The target is 3-aminobutyryl-CoA ammonia lyase from a Candidatus Fermentithermobacillaceae bacterium, and the sequence used may be one domain of it.

Target sequence: MEKKTCPDCQEKLPSHKTEETGLPAAFLRFRVSQMDVTYGGGIVAGGTVVKWFGDLATELCIRYDGDEGLLASYDLLEFKRPVYAGDYLEFKGRITKVGNRSRRIEMECYKVIAPDPDRGPTAAKVLPEPVLVARASGTVVAPKPKAKE

Starting binder, a helical miniprotein of 93 residues: GETDAEFVERHLNRMLEMLKKSAAGYENGEENGEQNLFGMFEAVEQLFGFFQMFLEEHPEEAAENPELVQRYLAAREKHKAIKAAAEARRAAQ

A model of the two together, with the target as the first chain:
């Protein structure tokens, strides 16, 4: 795989393919806002996290099929830690197997920055290691190609 | 091979079993049970979009499998009921 470098930086651009398989990979990174909070205590509902997994799965299908696809099922959906407003999350996902119209996907959500209220109301900490918050795996299906007109 | 109706049925059954397991975990106070259950509600809702695609792409196979369609409609009502009960329980805490 040819390496690309930016003239104004020394880092290469992210890859959207799994090196071993050549199948799509995708990544989301964002800060959890107060608008994402459903419960008291600043806690984000599990359904919101699954909506974000859905966004990642959609990107994977677009990269492989040129179509958003539709989730047929999860066979793993696991939450390990709460998500709070002010957390920075990193999602990683990949297609791991391709059938005729089915795509197997595996996805993880990590917390990488968290608020640090013991130090003050605006304090935050870059975590020494990413913390696995949730993971999901399942099957997405591409629609049938339309017949030519 | 597996027909499109059989494929759809297998995935519907999978999601309903996971919903049932998640609901039991929440009721039993398992760690992260609330997050798991409310995550599963969203996952099941995403499956409804997949089922609608099946109905649109395979109307003749759907017509040949009326029990599957009725199970899907029943699954939608059961999901709504489980979600409402879980929301009421959370509000009482």
């Amino acid at each position: 795989m040819e390496k690309k470098t930016c003239p104004d930086c020394q880092e290469k651009l992210p890859s959207h393919k799994t090196e071993e398989t050549g199948l799509p990979a995708a990544f989301l990174r964002f800060r959890v806002s107060q608008m994402d909070v459903t419960y008291g205590g600043g806690i984000v509902a599990g359904g919101t996290v699954v909506k974000w997994f859905g966004d990642l799965a959609t990107e994977l299908c677009i990269r492989y099929d040129g179509d958003e696809g539709l989730l047929a099922s999860y066979d793993l959906l696991e939450f390990k830690r709460p998500v709070y407003a002010g957390d920075y999350l990193e999602f990683k996902g990949r297609i791991t197997k391709v059938g005729n119209r089915s795509r197997r996907i595996e996805m993880e959500c990590y917390k990488v920055i968290a608020p640090d209220p013991d130090r003050g109301p605006t304090a935050a900490k870059v975590l020494p290691e990413p913390v696995l918050v949730a993971r999901a795996s399942g099957t997405v299906v591409a629609p049938k190609p339309k017949a030519k007109e | 091979g597996e027909t499109d109706a059989e494929f759809v049925e297998r995935h519907l059954n999978r999601m309903l079993e996971m919903l049932k397991k998640s609901a039991a975990g929440y009721e039993n106070g398992e760690e992260n049970g609330e997050q798991n259950l409310f995550g599963m509600f969203e996952a099941v809702e995403q499956l409804f979009g997949f089922f609608q695609m099946f109905l649109e792409e395979h109307p003749e196979e759907a017509a040949e499998n009326p029990e599957l369609v009725q199970r899907y409609l029943a699954a939608r009502e059961k999901h709504k009921a489980i979600k409402a009960a879980a929301e009421a329980r959370r509000a009482a805490q």

The site centered on the target's strand residues Leu70 to Phe79, together with Thr139 and Val141. It also took in a helix bearing Gly47, Val50 and Lys51, and loop residues including Tyr39, Arg101 and Lys144. The binder met it mainly with its first two helices.

All structures and outcomes here are computed predictions, and none was measured in the lab. Each variant was built on the best design so far, called the reference, and compared with it.

## Variant 1: R14D + E57D

For R14D + E57D, the predicted effect on binding was strongly unfavorable. Arg14, in the binder's helix 1, had rested against target Ser73 and Asp75, while Glu57 in helix 2 had no stable contact. The variant could not be placed reliably on the target. An aspartate beside Asp75 may have been repelled, though the two swaps were not separated.

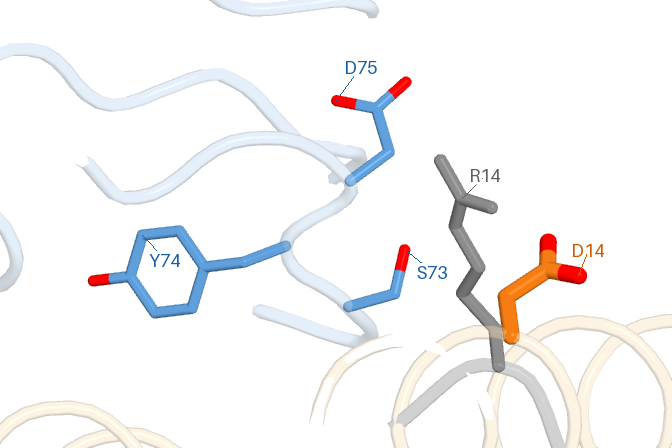
R14D near target Ser73, Tyr74 and Asp75, with the old side chain in gray, the new one in orange and target residues in blue. Here and below, any dashes link polar atoms that lie close in one sampled model; the text goes by what most predictions agree on, which may be fewer bonds.

## Variant 2: Q46F

Looking at Q46F, the computed binding verdict was very unfavorable. Gln46 in helix 2 had lain against target Leu71, and with phenylalanine there no dependable binding pose emerged. The rigid ring was probably too bulky for this spot between the target's helix and strand.

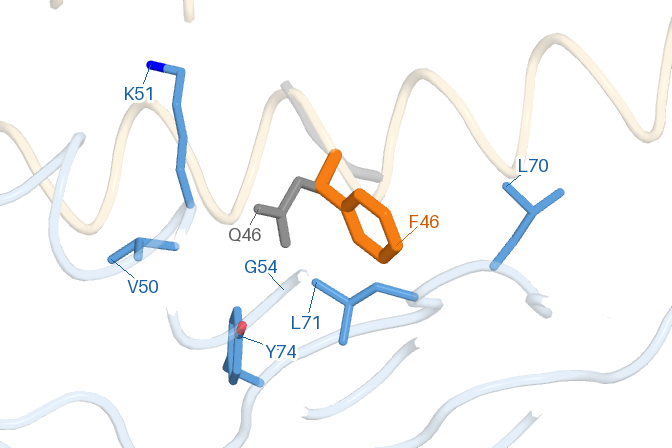
Q46F laid onto the earlier design's pose, with target Val50, Lys51, Leu71 and Tyr74.

## Variant 3: H58S

Following H58S, predicted binding was enhanced, and this became the reference. His58, in the loop after helix 2, had leaned on target Lys144, whereas serine hydrogen-bonded to it. A small hydroxyl side chain may suit that lysine better than a ring does. The gain came even though binder Leu47 lost contact with target Ala72, and binder Phe50 with target Leu70.

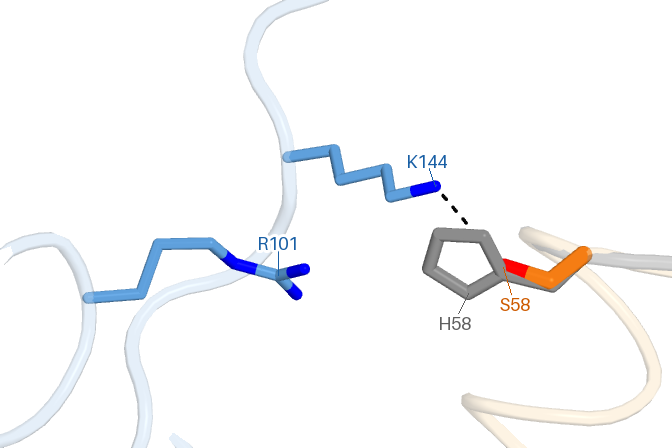
H58S with target Arg101 and Lys144.

## Variant 4: E42N

The E42N variant was dropped, as it was predicted to bind worse. Glu42 in helix 2 had stretched along target Gly47, Val50 and Lys51, forming a salt bridge with the lysine. Asparagine, shorter and uncharged, reached only Val50. Lost reach, lost charge or both could account for the decline.

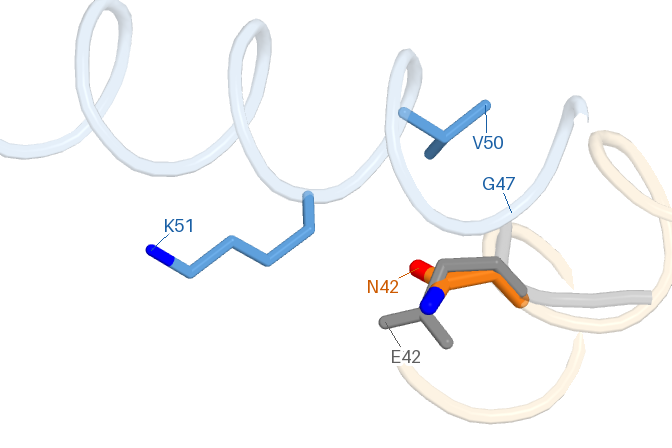
E42N with target Gly47, Val50 and Lys51.

## Variant 5: G39Y + M53L

The modelled effect of G39Y + M53L, both in helix 2, was highly unfavorable for binding. Gly39 had only grazed target Gly46, Gly47, Val50, Leu77 and Phe79, while tyrosine pressed against Gly46, Val49, Val50, Leu77 and Phe79. Met53 had spanned target Leu70, Val141 and Pro143, but leucine kept only Leu70. The tyrosine may have crowded a close approach, or the leucine may have left a hydrophobic patch uncovered.

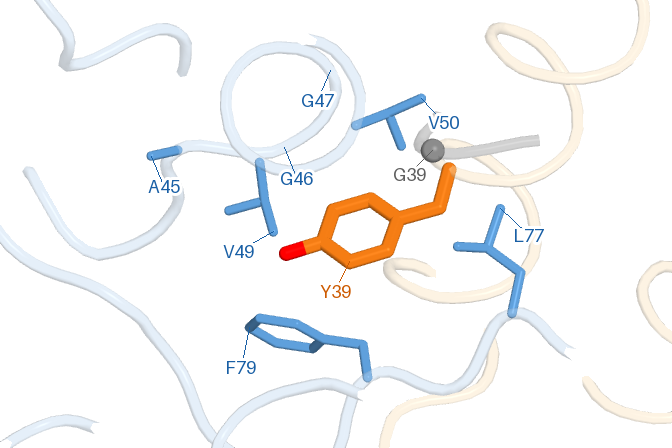
G39Y with target Gly46, Gly47, Val49, Val50, Leu77 and Phe79.

## Variant 6: M18I

For M18I, the predicted binding verdict was unfavorable. Met18 in helix 1 had lain across target Tyr74, Asp75 and Leu76. Isoleucine touched only Asp75, and a new contact between binder Asn32 and target Lys80 did not compensate. A shorter, beta-branched side chain apparently could not follow the strand as methionine did.

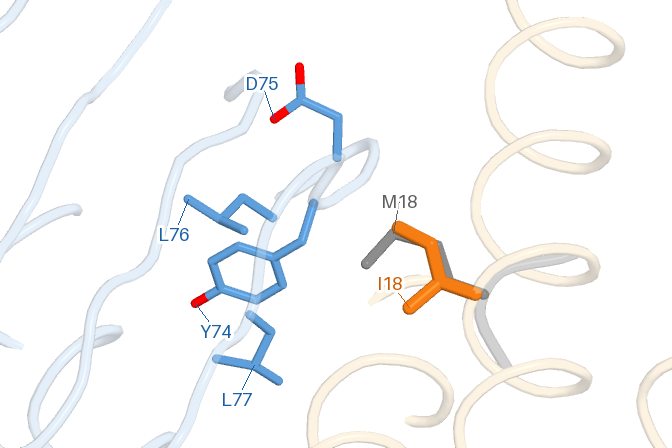
M18I with target Tyr74, Asp75, Leu76 and Leu77.

## Variant 7: R14I

After R14I, computed binding improved, and the swap joined H58S in the reference. Isoleucine touched the same target residues as arginine, Ser73 and Asp75, while binder Met18 lost contact with target Tyr74. These contacts did not explain the gain. Arginine had made no salt bridge with Asp75, so a compact nonpolar side chain may have covered the spot with less flexibility to give up.

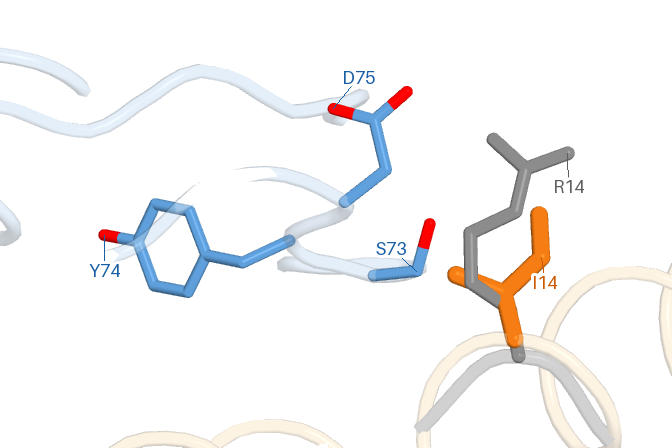
R14I with target Ser73, Tyr74 and Asp75.

## Variant 8: M15I

The M15I variant was expected to bind the target worse and was discarded. Met15 in helix 1 had sat against target Ser73 and Tyr74, which isoleucine merely brushed. As at position 18, methionine's length seemed to matter more than hydrophobicity alone.

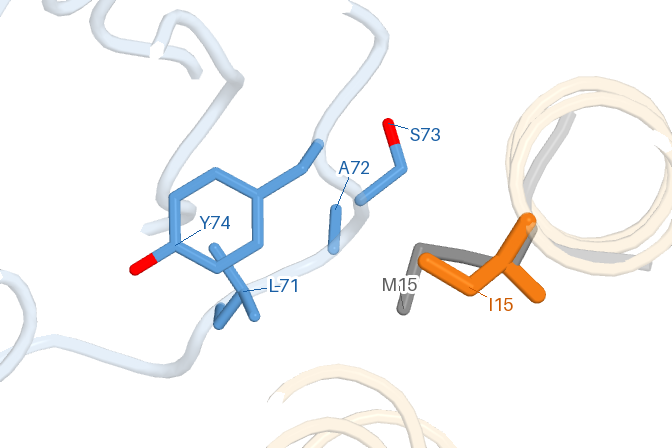
M15I with target Leu71, Ala72, Ser73 and Tyr74.

## Variant 9: Q46L

Q46L had a neutral predicted effect on binding and was not kept. Leucine contacted target Leu71 just as glutamine had, which supported bulk as the trouble with phenylalanine. Binder Glu42 lost its salt bridge to target Lys51 at no net cost, suggesting that E42N had suffered from more than lost charge.

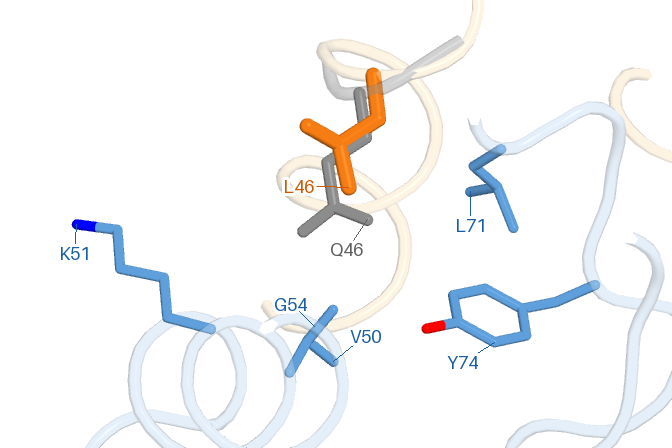
Q46L with target Val50, Lys51, Leu71 and Tyr74.

## Variant 10: H11A + M18E

Looking at H11A + M18E, the modelled verdict on binding was strongly unfavorable. His11 in helix 1 had touched target Ala72, Ser73 and Thr139 and hydrogen-bonded to Ser73, while Met18 had covered Asp75 and Leu76. No credible pose was found for the variant. Alanine removed the histidine's ring and glutamate brought a negative charge near Asp75, so either swap could have been responsible.

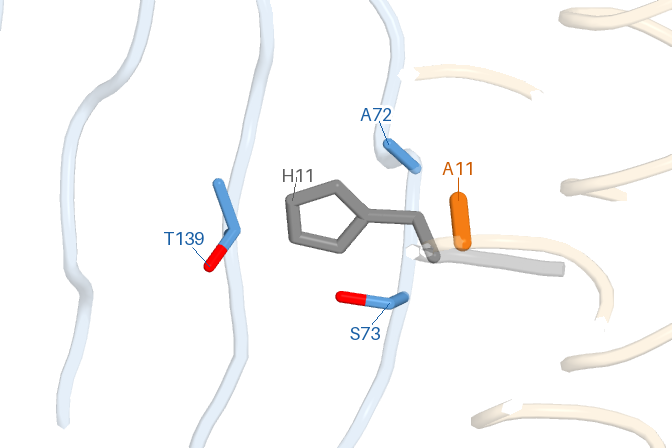
H11A with target Ala72, Ser73 and Thr139.

## Variant 11: M18Y

Following M18Y, predicted binding was greatly reduced. Tyrosine kept methionine's contacts with target Asp75 and Leu76, reached Leu77 and hydrogen-bonded to its backbone. Elsewhere, the salt bridge from binder Glu42 to target Lys51 disappeared, as it had harmlessly with Q46L. The contacts did not account for so large a drop, although the ring may have strained the fit of helix 1.

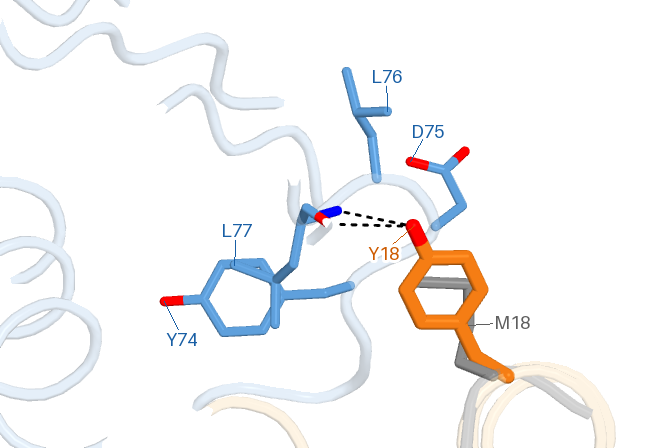
M18Y with target Tyr74, Asp75, Leu76 and Leu77.

## Variant 12: L16E + L47N

The L16E + L47N variant was a keeper, predicted to bind better, and both swaps entered the reference. Position 16 in helix 1 had no lasting target contact before or after. In helix 2, Leu47 had touched target Ala72 in the outgoing reference, whereas asparagine hydrogen-bonded to the backbone of Leu71 and Ala72. Neighboring Gln46 gained hydrogen bonds to target Tyr74 and the Val50 backbone.

Binder Met15 lost contact with Tyr74, and Glu42 lost its salt bridge to Lys51. Satisfying the strand's backbone polar groups plausibly outweighed these losses, but neither swap was tested alone.

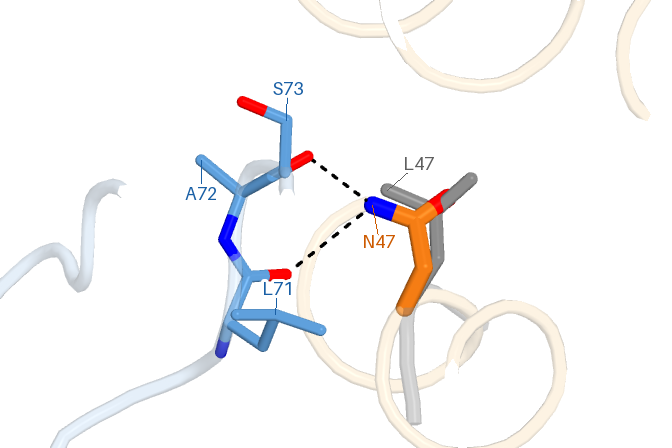
L47N with target Leu71, Ala72 and Ser73.

## Variant 13: E57Q

The computed effect of E57Q was neutral for binding, so the reference stood. By now, binder Glu57 formed a salt bridge with target Arg101, touched Lys144 and hydrogen-bonded to its backbone. Glutamine gave up the salt bridge, kept both Lys144 interactions and added contact with Pro143. The charge appeared dispensable when side-chain length and the hydrogen bond were preserved.

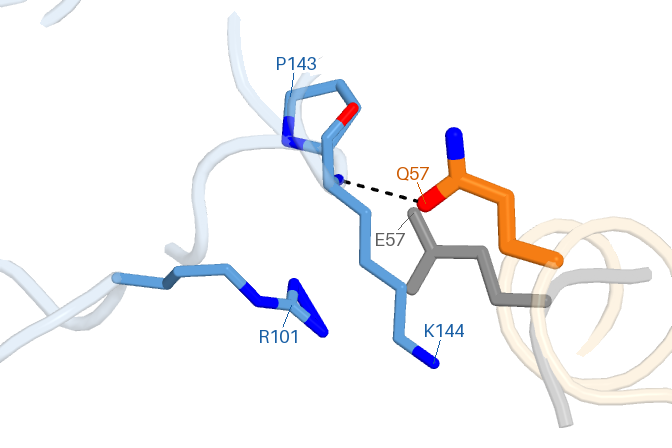
E57Q with target Arg101, Pro143 and Lys144.

## Variant 14: D4E + M18Y

For D4E + M18Y, the predicted binding verdict was very unfavorable. Asp4 in helix 1 had formed a salt bridge with target Lys144, and glutamate paired with Arg101 instead. Tyr18 touched target Asp75 and Leu76 as methionine had, but binder Asn47 lost its hydrogen bond to the Leu71 backbone. Tyrosine was the likelier cause, given its earlier result alone.

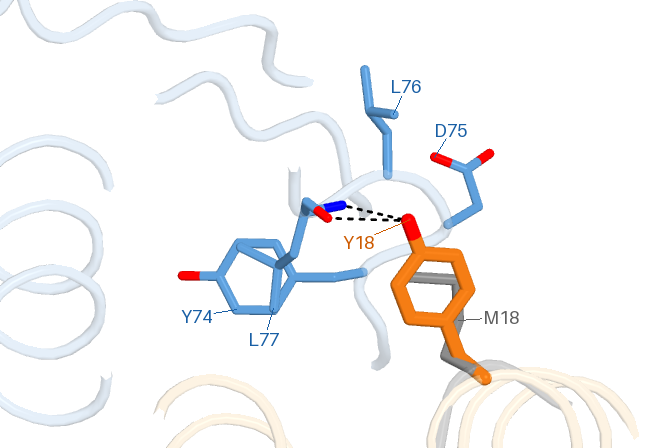
M18Y with target Tyr74, Asp75, Leu76 and Leu77.

## Variant 15: N47K

After N47K, modelled binding fell sharply. Asn47 had hydrogen-bonded to the backbone of target Leu71 and Ala72, and the lysine variant had no trustworthy pose. A long, charged side chain probably fit poorly in a space that had accepted leucine and asparagine. Lysine also lacks an amide's ability to both donate and accept hydrogen bonds.

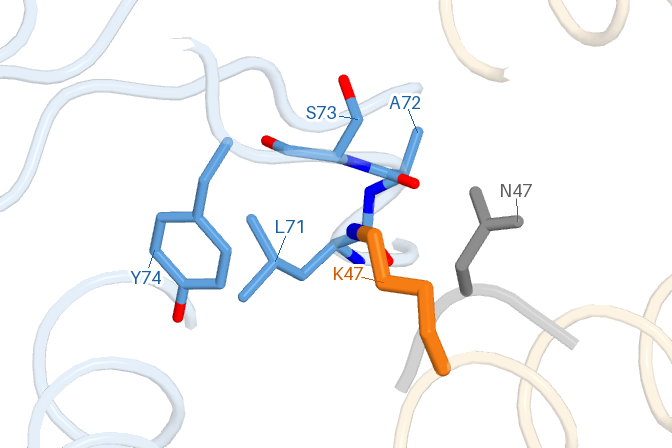
N47K with target Leu71, Ala72, Ser73 and Tyr74.

## Variant 16: N36L

The N36L variant brought no gain or loss in predicted binding and was not adopted. Asn36 in helix 2 had hydrogen-bonded to the backbone of target Leu77 and rested on Phe79. Leucine lay against both side chains, so hydrophobic contact seemed to replace the hydrogen bond about evenly.

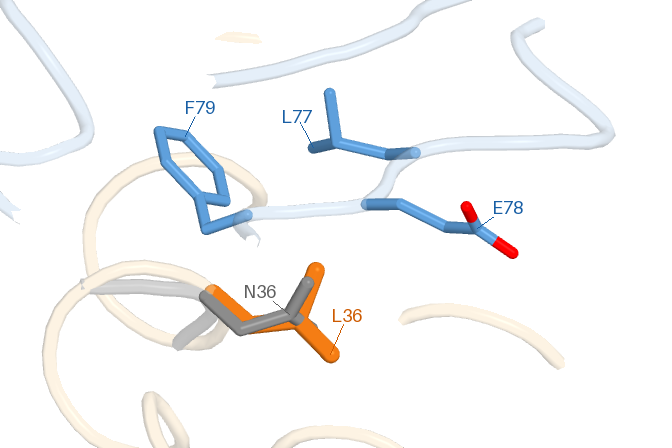
N36L with target Leu77, Glu78 and Phe79.

## Variant 17: D4Q + E57Q

The expected effect of D4Q + E57Q on binding was neutral, leaving the reference unchanged. Gln4 traded the salt bridge to target Lys144 for a hydrogen bond to Arg101. Gln57 again lost the Arg101 salt bridge, touched Pro143 and kept its Lys144 interactions. Uncharged polar groups apparently served these basic residues about as well as acids did.

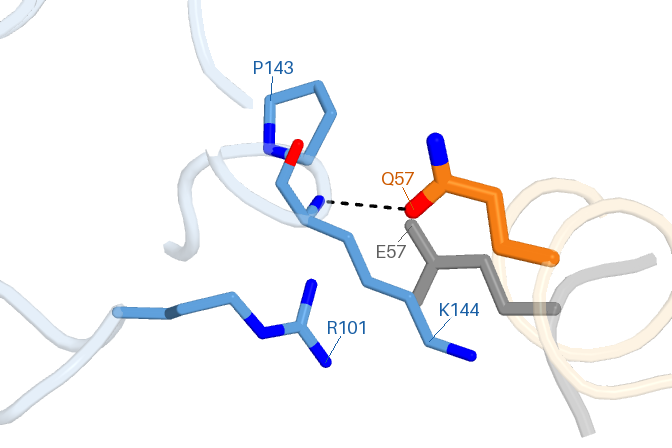
E57Q with target Arg101, Pro143 and Lys144.

## The best design and what the target wanted

The best design was variant 12, carrying R14I + L16E + L47N + H58S. Its interface was modelled with confidence, and it was predicted to bind far better than the starting design.

Final sequence: GETDAEFVERHLNIMEEMLKKSAAGYENGEENGEQNLFGMFEAVEQNFGFFQMFLEESPEEAAENPELVQRYLAAREKHKAIKAAAEARRAAQ

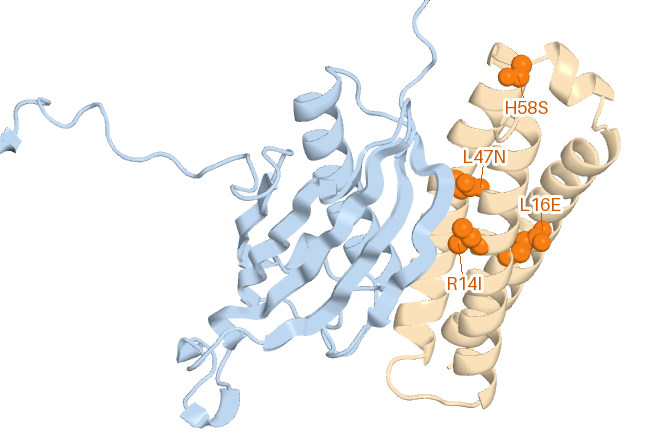
The whole final complex, with the target in pale blue, the binder in pale orange and side chains that differ from the start as orange spheres.

Along the target's strand from Ser73 to Leu76, the predictions favored isoleucine over arginine at binder position 14, and long, flexible methionines at 15 and 18. His11 held Ser73 with a hydrogen bond, though it was never changed alone.

In helix 2, they favored the design with Asn47, whose small amide bonded to the backbone of target Leu71 and Ala72. Position 46 took medium-sized glutamine or leucine, and position 42 preferred the longer glutamate to asparagine. Position 36 accepted asparagine or leucine beside target Phe79. Binder Phe7, Phe50 and Met53 covered the hydrophobic patch around target Val141, although their individual contributions were not tested.

Near target Arg101 and Lys144, the predictions favored hydrogen-bonding side chains. Serine was preferred to histidine at binder position 58, and negative charge was optional at 4 and 57.

The models argued against isoleucine at 15 or 18, aromatic rings at 18 or 46, and lysine at 47. Acids facing target Asp75, a large residue in place of binder Gly39 and leucine at 53 were also suspect, but only on the evidence of paired swaps.